Engineer: The target is a helix-turn-helix protein from Microbacterium: MATEVETRDEIEWLSPQQVADMLPGGVTVGKLERWRRLGGGPIFHKFGKTVAYLRSEVIDYIRQTACRSTSEAWTRARRSR

The starting antibody Fv, with heavy (HC) and light (LC) chains each numbered sequentially, is: VH: QVQLVESGGVVVQPGGSLRLSCAASGFTFSDYLMHWVRQAPGKGLEWVSLITWDSSEIHYSDSVKGRFTISRDNSKNSLYLQMNSLRTEDTALYYCAKGNPQYANPGYMEAWGQGTLVTVSS VL: QSVLTQPPSASGTPGQRVTISCSGSSANLGIFNVNWYQHLPGTAPKLLIYSNSYRPSGVPDRFSGSKSGTSASLAISGLQSEDEADYYCAALEDNGNWVFGGGTKLTVL

Analyst: All structures and outcomes here come from prediction, not measurement.

Engineer: The first mutant has HC N100F and Y103E, both in CDR-H3. N100 hydrogen-bonds to the target's R36 and R37 backbone, and Y103 rests on target K46. These edits would impair recognition: true?

Analyst: True, predicted recognition is impaired, so the start remains the incumbent, the design to build on and beat. E103 still meets target K46, but F100 has no steady contact. Phenylalanine cannot replace asparagine's hydrogen bonds, which may matter here, though neither edit is isolated.

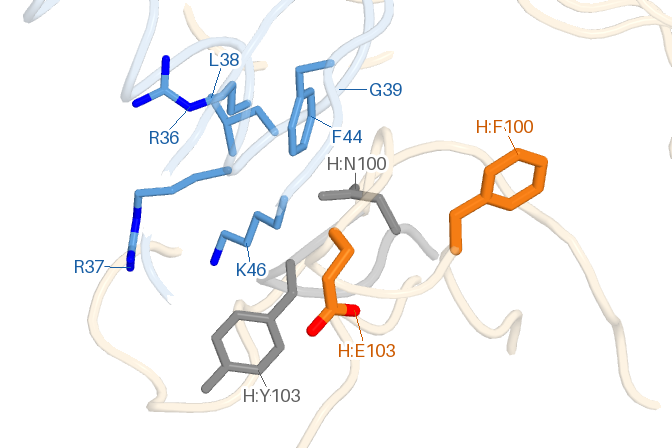
HC N100F and Y103E near target R36, R37 and K46, with old side chains gray, new ones orange and target residues blue. These views use one predicted model apiece and draw its polar contacts as dashes; some don't hold up in repeat predictions, and the text doesn't count them.

Engineer: Next come HC L33A, N100F and Q102N with LC I31T. L33 lies against target L38, N100 bonds as before, and Q102 has no steady partner. I31 contacts target W35 and bonds through its backbone to Y61. Does affinity improve?

Analyst: Yes, predicted affinity improves, and this becomes the incumbent. HC A33 and F100 only graze the target, while LC T31 keeps its predecessor's contacts. HC N102 settles against target G39 and F44, pairing backbones with F44. That new anchor plausibly helps, but the four edits share the credit.

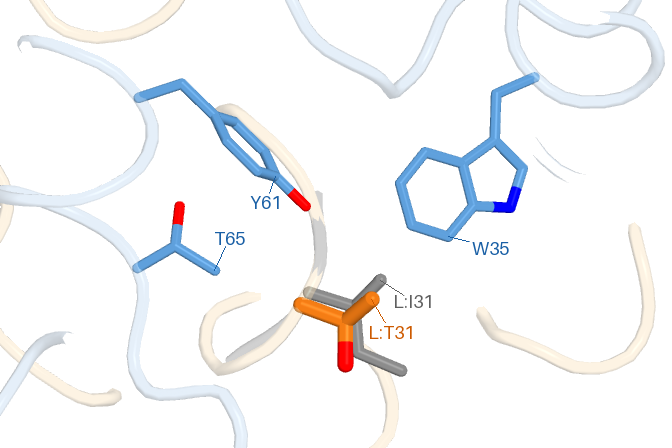
LC I31T beside target W35, Y61 and T65.

Engineer: I'm worried about HC N102H with LC T31N and N52D. N102 and T31 hold the contacts just described, and N52, in CDR-L2, hydrogen-bonds to target Q64. Should I be?

Analyst: Yes, binding is predicted to worsen sharply, and no reliable pose emerges. Histidine may be too bulky for the spot beside target F44, though either LC edit could also be responsible.

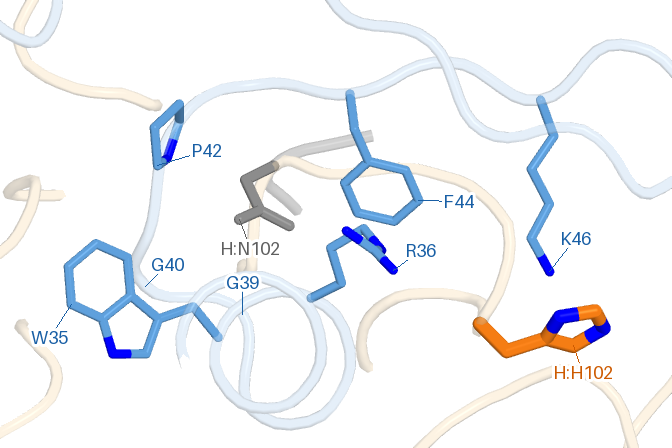
HC N102H, overlaid on the earlier pose, near target G39 and F44.

Engineer: Take HC N105Y with LC G30T, N33S and L92V. N105 brushes target H45 and K46, and G30 brushes T65. N33 bonds to the target's G40 and G41 backbone, and L92 covers target L38 and G40. Does this strengthen binding?

Analyst: No, predicted binding gets weaker. All four replacements make only glancing contact, and the hydrogen bond to target Q64 shifts from LC N52 to S53. Valine's shorter reach and the lost bonds at LC 33 may loosen the hold on the target's glycine-rich loop.

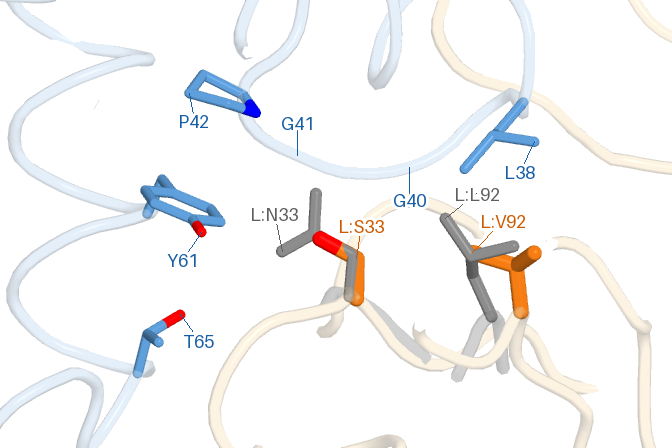
LC N33S and L92V around target L38, G40 and G41.

Engineer: Now LC G30V, N33I and L92T, at the same positions facing target T65, G40–G41 and L38. Pick the word: stronger or weaker?

Analyst: Much weaker, by prediction, with no dependable pose. All three replacements branch close to the backbone, which may crowd a close approach to the target.

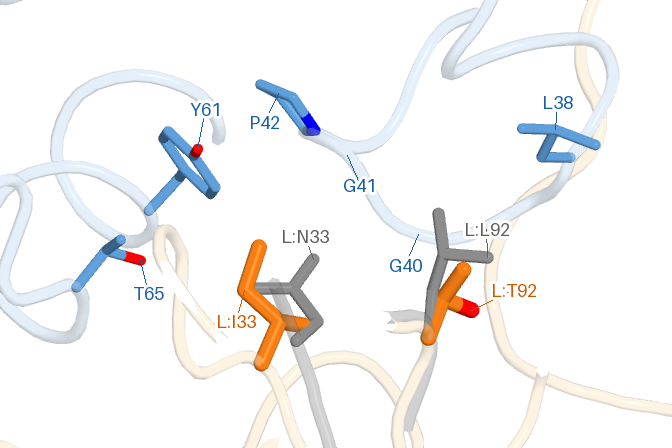
LC N33I and L92T, overlaid on the earlier pose, near target L38, G40 and G41.

Engineer: Consider HC W53D and Y103E with LC T31S. W53, in CDR-H2, leans on target R37, Y103 on target F44 and K46, and T31 on target W35 while bonding to Y61. This would impair recognition: true?

Analyst: Not true; predicted recognition improves, making this the incumbent. HC D53 forms a salt bridge with target R37, and E103 keeps F44. LC S31 retains only the backbone bond to target Y61. HC N102 gains a bond to target G40 as LC contacts there recede. Pairing an acid with arginine is a plausible benefit, though it is not isolated.

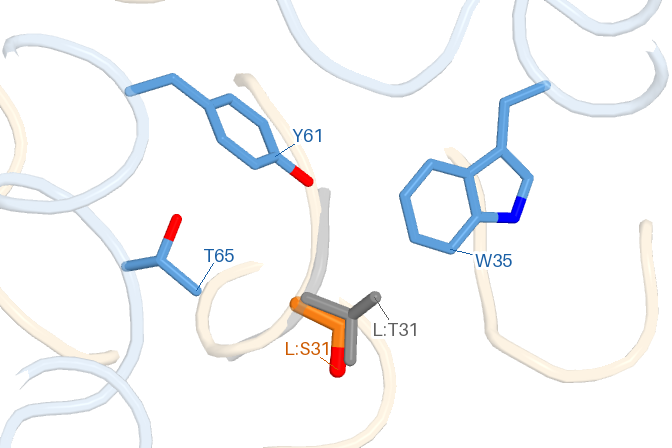
LC T31S beside target W35 and Y61.

Engineer: Tell me whether HC N102S and A104L with LC N52E improve affinity. N102 and A104 both pair with the target's F44 backbone, A104 also touches target H45, and N52 bonds to target Q64.

Analyst: No, predicted affinity drops steeply, leaving no trustworthy pose. Serine may fall short of asparagine's contacts, and leucine may obstruct the backbone pairing; the effect of LC N52E cannot be separated.

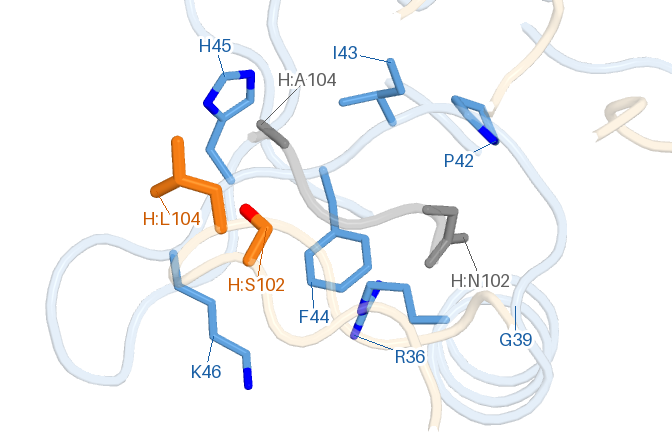
HC N102S and A104L, overlaid on the earlier pose, along target F44 and H45.

Engineer: Could HC L50Y, D54Y and E103M with LC G30Y wreck binding? L50 meets target L38, D54 salt-bridges target R37, E103 touches target F44, and G30 pairs with the target's A66 backbone.

Analyst: Yes, binding is predicted to be far worse, and the pose is uncertain. Three new tyrosines add considerable bulk and one removes a charge partner for target R37, so crowding and lost attraction are both plausible.

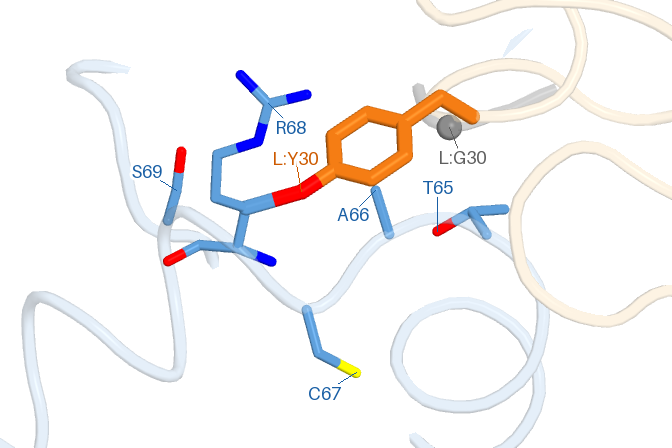
LC G30Y near target T65, A66 and C67.

Engineer: HC E110, in CDR-H3, has no steady target contact, and LC N33, in CDR-L1, now bonds to the target's G39 and G41 backbone. Do HC E110N and LC N33A strengthen binding?

Analyst: Yes, predicted binding strengthens, and the mutant becomes the incumbent. LC A33 pairs backbones with target G40, and LC F32 regains contact there. LC S53 takes over the target Q64 bond from N52, while the HC N102 bond to target G40 and the LC G30 bond to target A66 go. Alanine's small size may let the glycine loop nestle in. HC N110 still makes no steady contact, but could contribute indirectly.

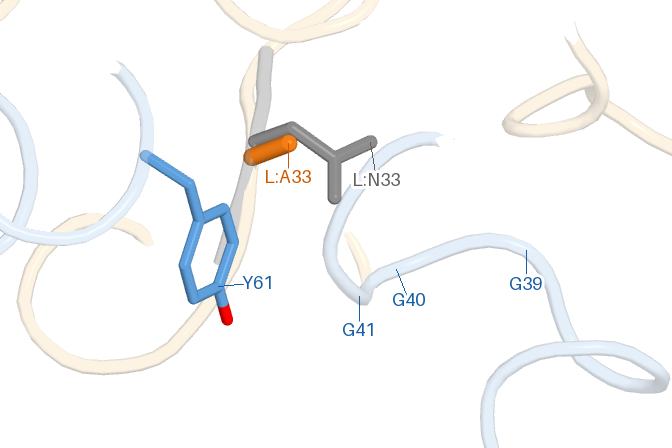
LC N33A facing target G39, G40 and G41.

Engineer: Next is HC E103Q with LC S53D and Y54L. E103 touches target F44 and S53 bonds to target Q64. Y54 spans target I43, E57 and D60, hydrogen-bonding to D60. Stronger or weaker?

Analyst: Weaker, in the prediction. HC Q103 keeps target F44, but LC D53 only skims target Q64 and L54 retains just target I43. Two hydrogen bonds disappear, and an aspartate probably sits poorly near this acidic helix.

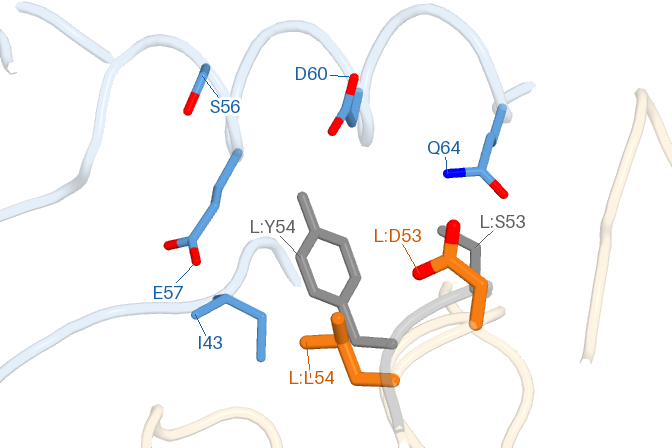
LC S53D and Y54L near target I43, E57, D60 and Q64.

Engineer: HC S56 hydrogen-bonds to target R37, HC E57 salt-bridges target R34, and LC A33 pairs with target G40. HC S56Y and E57Y with LC A33T would impair recognition: true?

Analyst: True, predicted recognition is severely impaired, with no credible pose. The tyrosines probably disrupt CDR-H2's polar grip on the two arginines, and branched threonine may crowd the glycine loop.

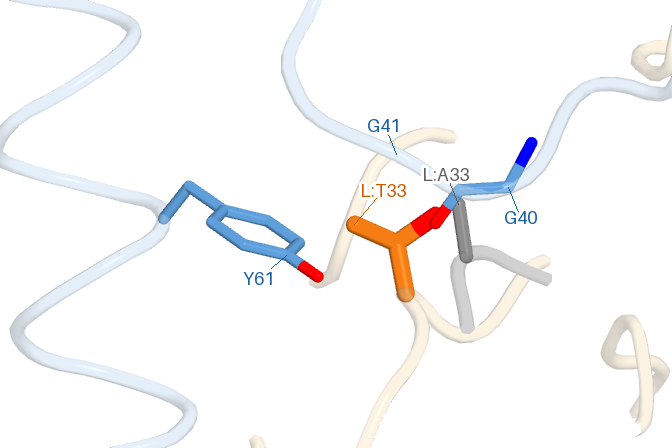
LC A33T near target G40, G41 and Y61.

Engineer: Does affinity improve with HC E57S and F100Y plus LC Y50D and Y54R? E57 holds target R34, and F100 grazes target L38 and G39. Framework Y50 and Y54 both rest on target I43, with Y54 also bonding to D60.

Analyst: No, predicted affinity falls a long way, and the pose is unresolved. The likely costs are losing the salt bridge and replacing both aromatic rings around hydrophobic target I43 with charges.

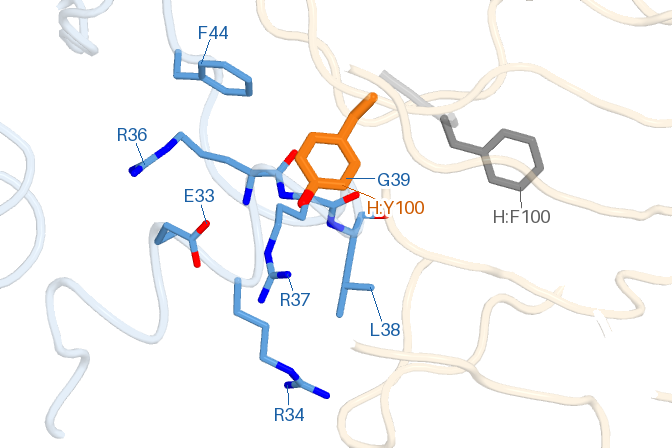
HC F100Y, overlaid on the earlier pose, near target R37, L38 and G39.

Engineer: Should HC E103Y and A104I worry me? E103 touches target F44, while A104 pairs with its backbone and touches target H45.

Analyst: Yes, binding is predicted to worsen greatly. Y103 makes only fleeting contacts, and I104 keeps target H45 but loses the backbone bond. Earlier incumbents carry Y103, so I suspect isoleucine's bulk more.

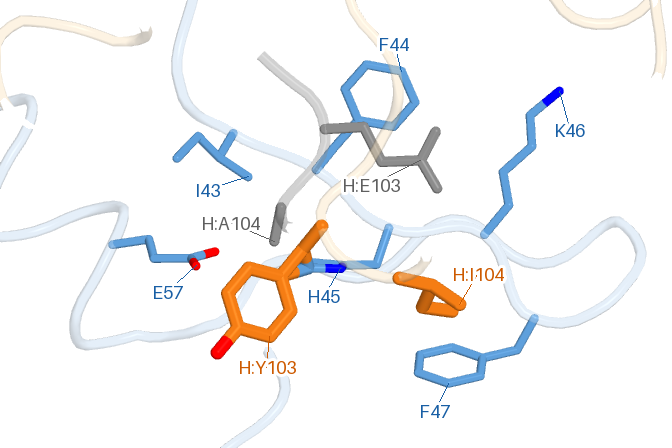
HC E103Y and A104I by target F44 and H45, with the old binder overlaid on the new pose.

Engineer: Do HC L50I with LC A33N and W98S strengthen binding? L50 contacts target L38, and A33 pairs with target G40. W98, in CDR-L3, bonds to the target's L38 backbone and lies against G39.

Analyst: No, predicted binding is much weaker, without a convincing pose. Earlier incumbents tolerate LC N33, so suspicion falls on the other two edits around target L38, especially losing tryptophan's broad ring and hydrogen-bond donor.

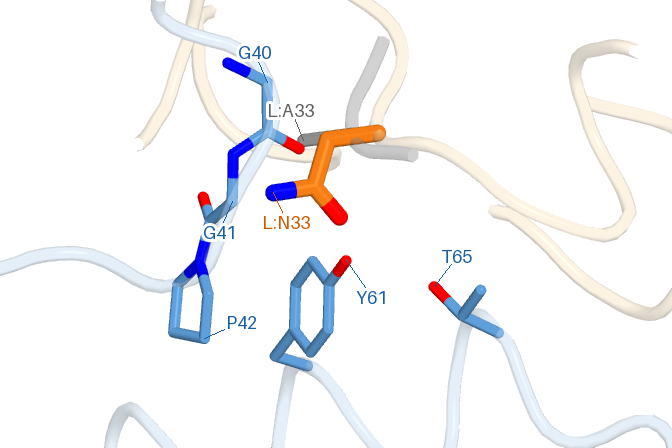
LC A33N, overlaid on the earlier pose, near target G40 and G41.

Engineer: Take HC A33P, N102Q, E103G and A104T. A33 skims target R37. N102 now bonds to the target's G41, P42 and F44 backbone, E103 touches F44, and A104 pairs with it. Stronger or weaker?

Analyst: Predicted to be weaker. P33 still skims target R37, and G103 makes little contact. Q102 bonds to target G39 instead, and T104 to target H45. Both backbone bonds to target F44 vanish, which probably explains the decline.

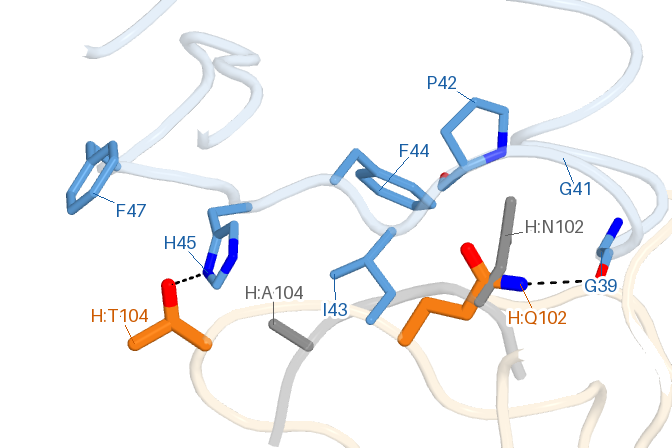
HC N102Q and A104T near target G39, F44 and H45.

Engineer: HC N102Q and E103Y alter that same anchor and its neighbour on target F44. They would impair recognition: true?

Analyst: True, predicted recognition suffers. Y103 moves onto target H45, while Q102 loses the hydrogen bonds and only brushes target F44 and K46. Glutamine has the same amide one carbon further out, which suggests that length matters here.

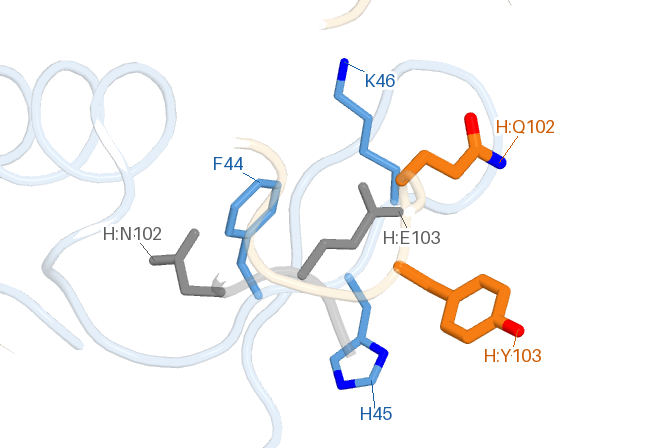
HC N102Q and E103Y by target F44, H45 and K46, with the old binder overlaid on the new pose.

Engineer: HC A104 pairs with target F44, and LC S53 bonds to target Q64. Do HC A104N and LC S53Y improve affinity?

Analyst: No, predicted affinity drops heavily. LC Y53 bonds to target D60 and rests on Q64, but HC N104 loses the backbone pairing and HC E103 leaves target F44. Again, a larger residue at 104 seems to unseat CDR-H3.

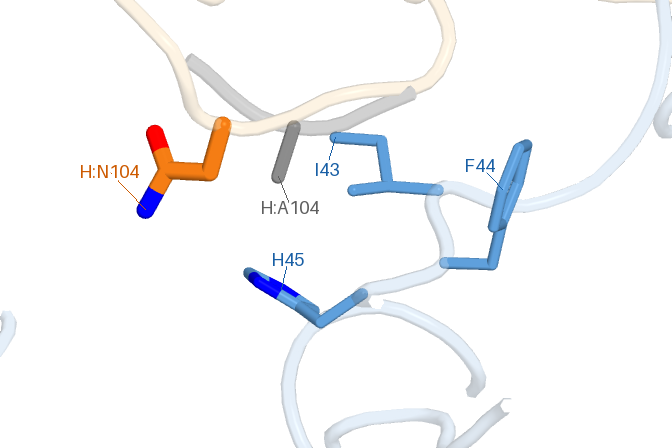
HC A104N beside target I43, F44 and H45.

Engineer: Might HC D54Y and E103V with LC S51F and L92P wreck binding? D54 salt-bridges target R37, E103 touches target F44, S51 meets target I43, and L92 covers target L38 and G40.

Analyst: Yes, predicted binding is far worse, and no pose is well supported. The acid facing target R37 is gone, phenylalanine may crowd target I43, and proline may distort CDR-L3. Any could contribute.

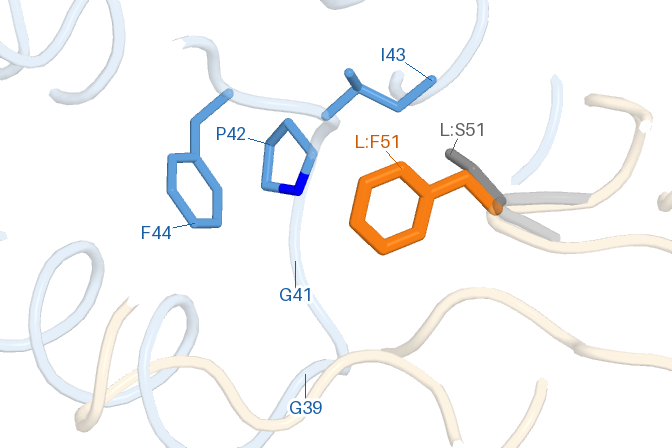
LC S51F, overlaid on the earlier pose, near target P42, I43 and F44.

Engineer: Which design comes out best?

Analyst: The incumbent from the ninth mutant, carrying HC L33A, W53D, N100F, Q102N, Y103E and E110N with LC I31S and N33A. It has a confidently modelled interface and far better predicted binding than the start: VH: QVQLVESGGVVVQPGGSLRLSCAASGFTFSDYAMHWVRQAPGKGLEWVSLITDDSSEIHYSDSVKGRFTISRDNSKNSLYLQMNSLRTEDTALYYCAKGFPNEANPGYMNAWGQGTLVTVSS VL: QSVLTQPPSASGTPGQRVTISCSGSSANLGSFAVNWYQHLPGTAPKLLIYSNSYRPSGVPDRFSGSKSGTSASLAISGLQSEDEADYYCAALEDNGNWVFGGGTKLTVL

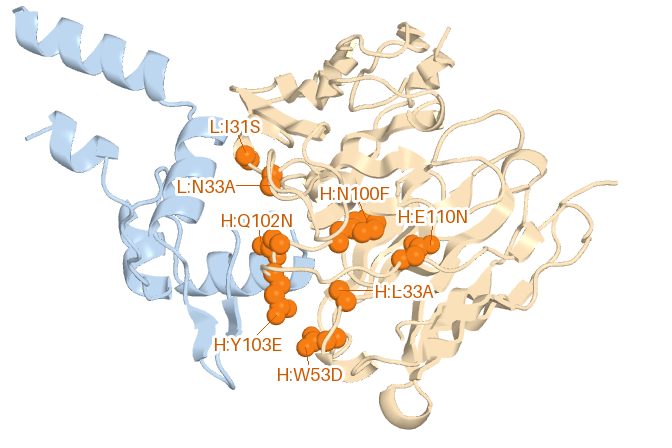
The final complex, with the target pale blue, the binder pale orange and changed side chains as orange spheres.

Engineer: What does this target want from a binder?

Analyst: With the caveat that edits always come in groups, the predictions favor acids at HC 54 and 57 facing target R37 and R34, supported by HC S56. HC D53's salt bridge does not persist in the final model. Target L38 and the glycine loop suit leucines at HC 50 and LC 92, aromatics at LC 32 and 98, and a small alanine at LC 33.

Along target F44, they favor backbone pairing through asparagine at HC 102 and alanine at HC 104. Target I43 suits tyrosines at LC 50 and 54, the latter also bonding to target D60, while LC S53 and K67 supply hydrogen bonds to target Q64.

They disfavor enlarging HC 102 or 104, branched side chains at LC 33, removing the acids opposite the arginines, and placing charges around target I43.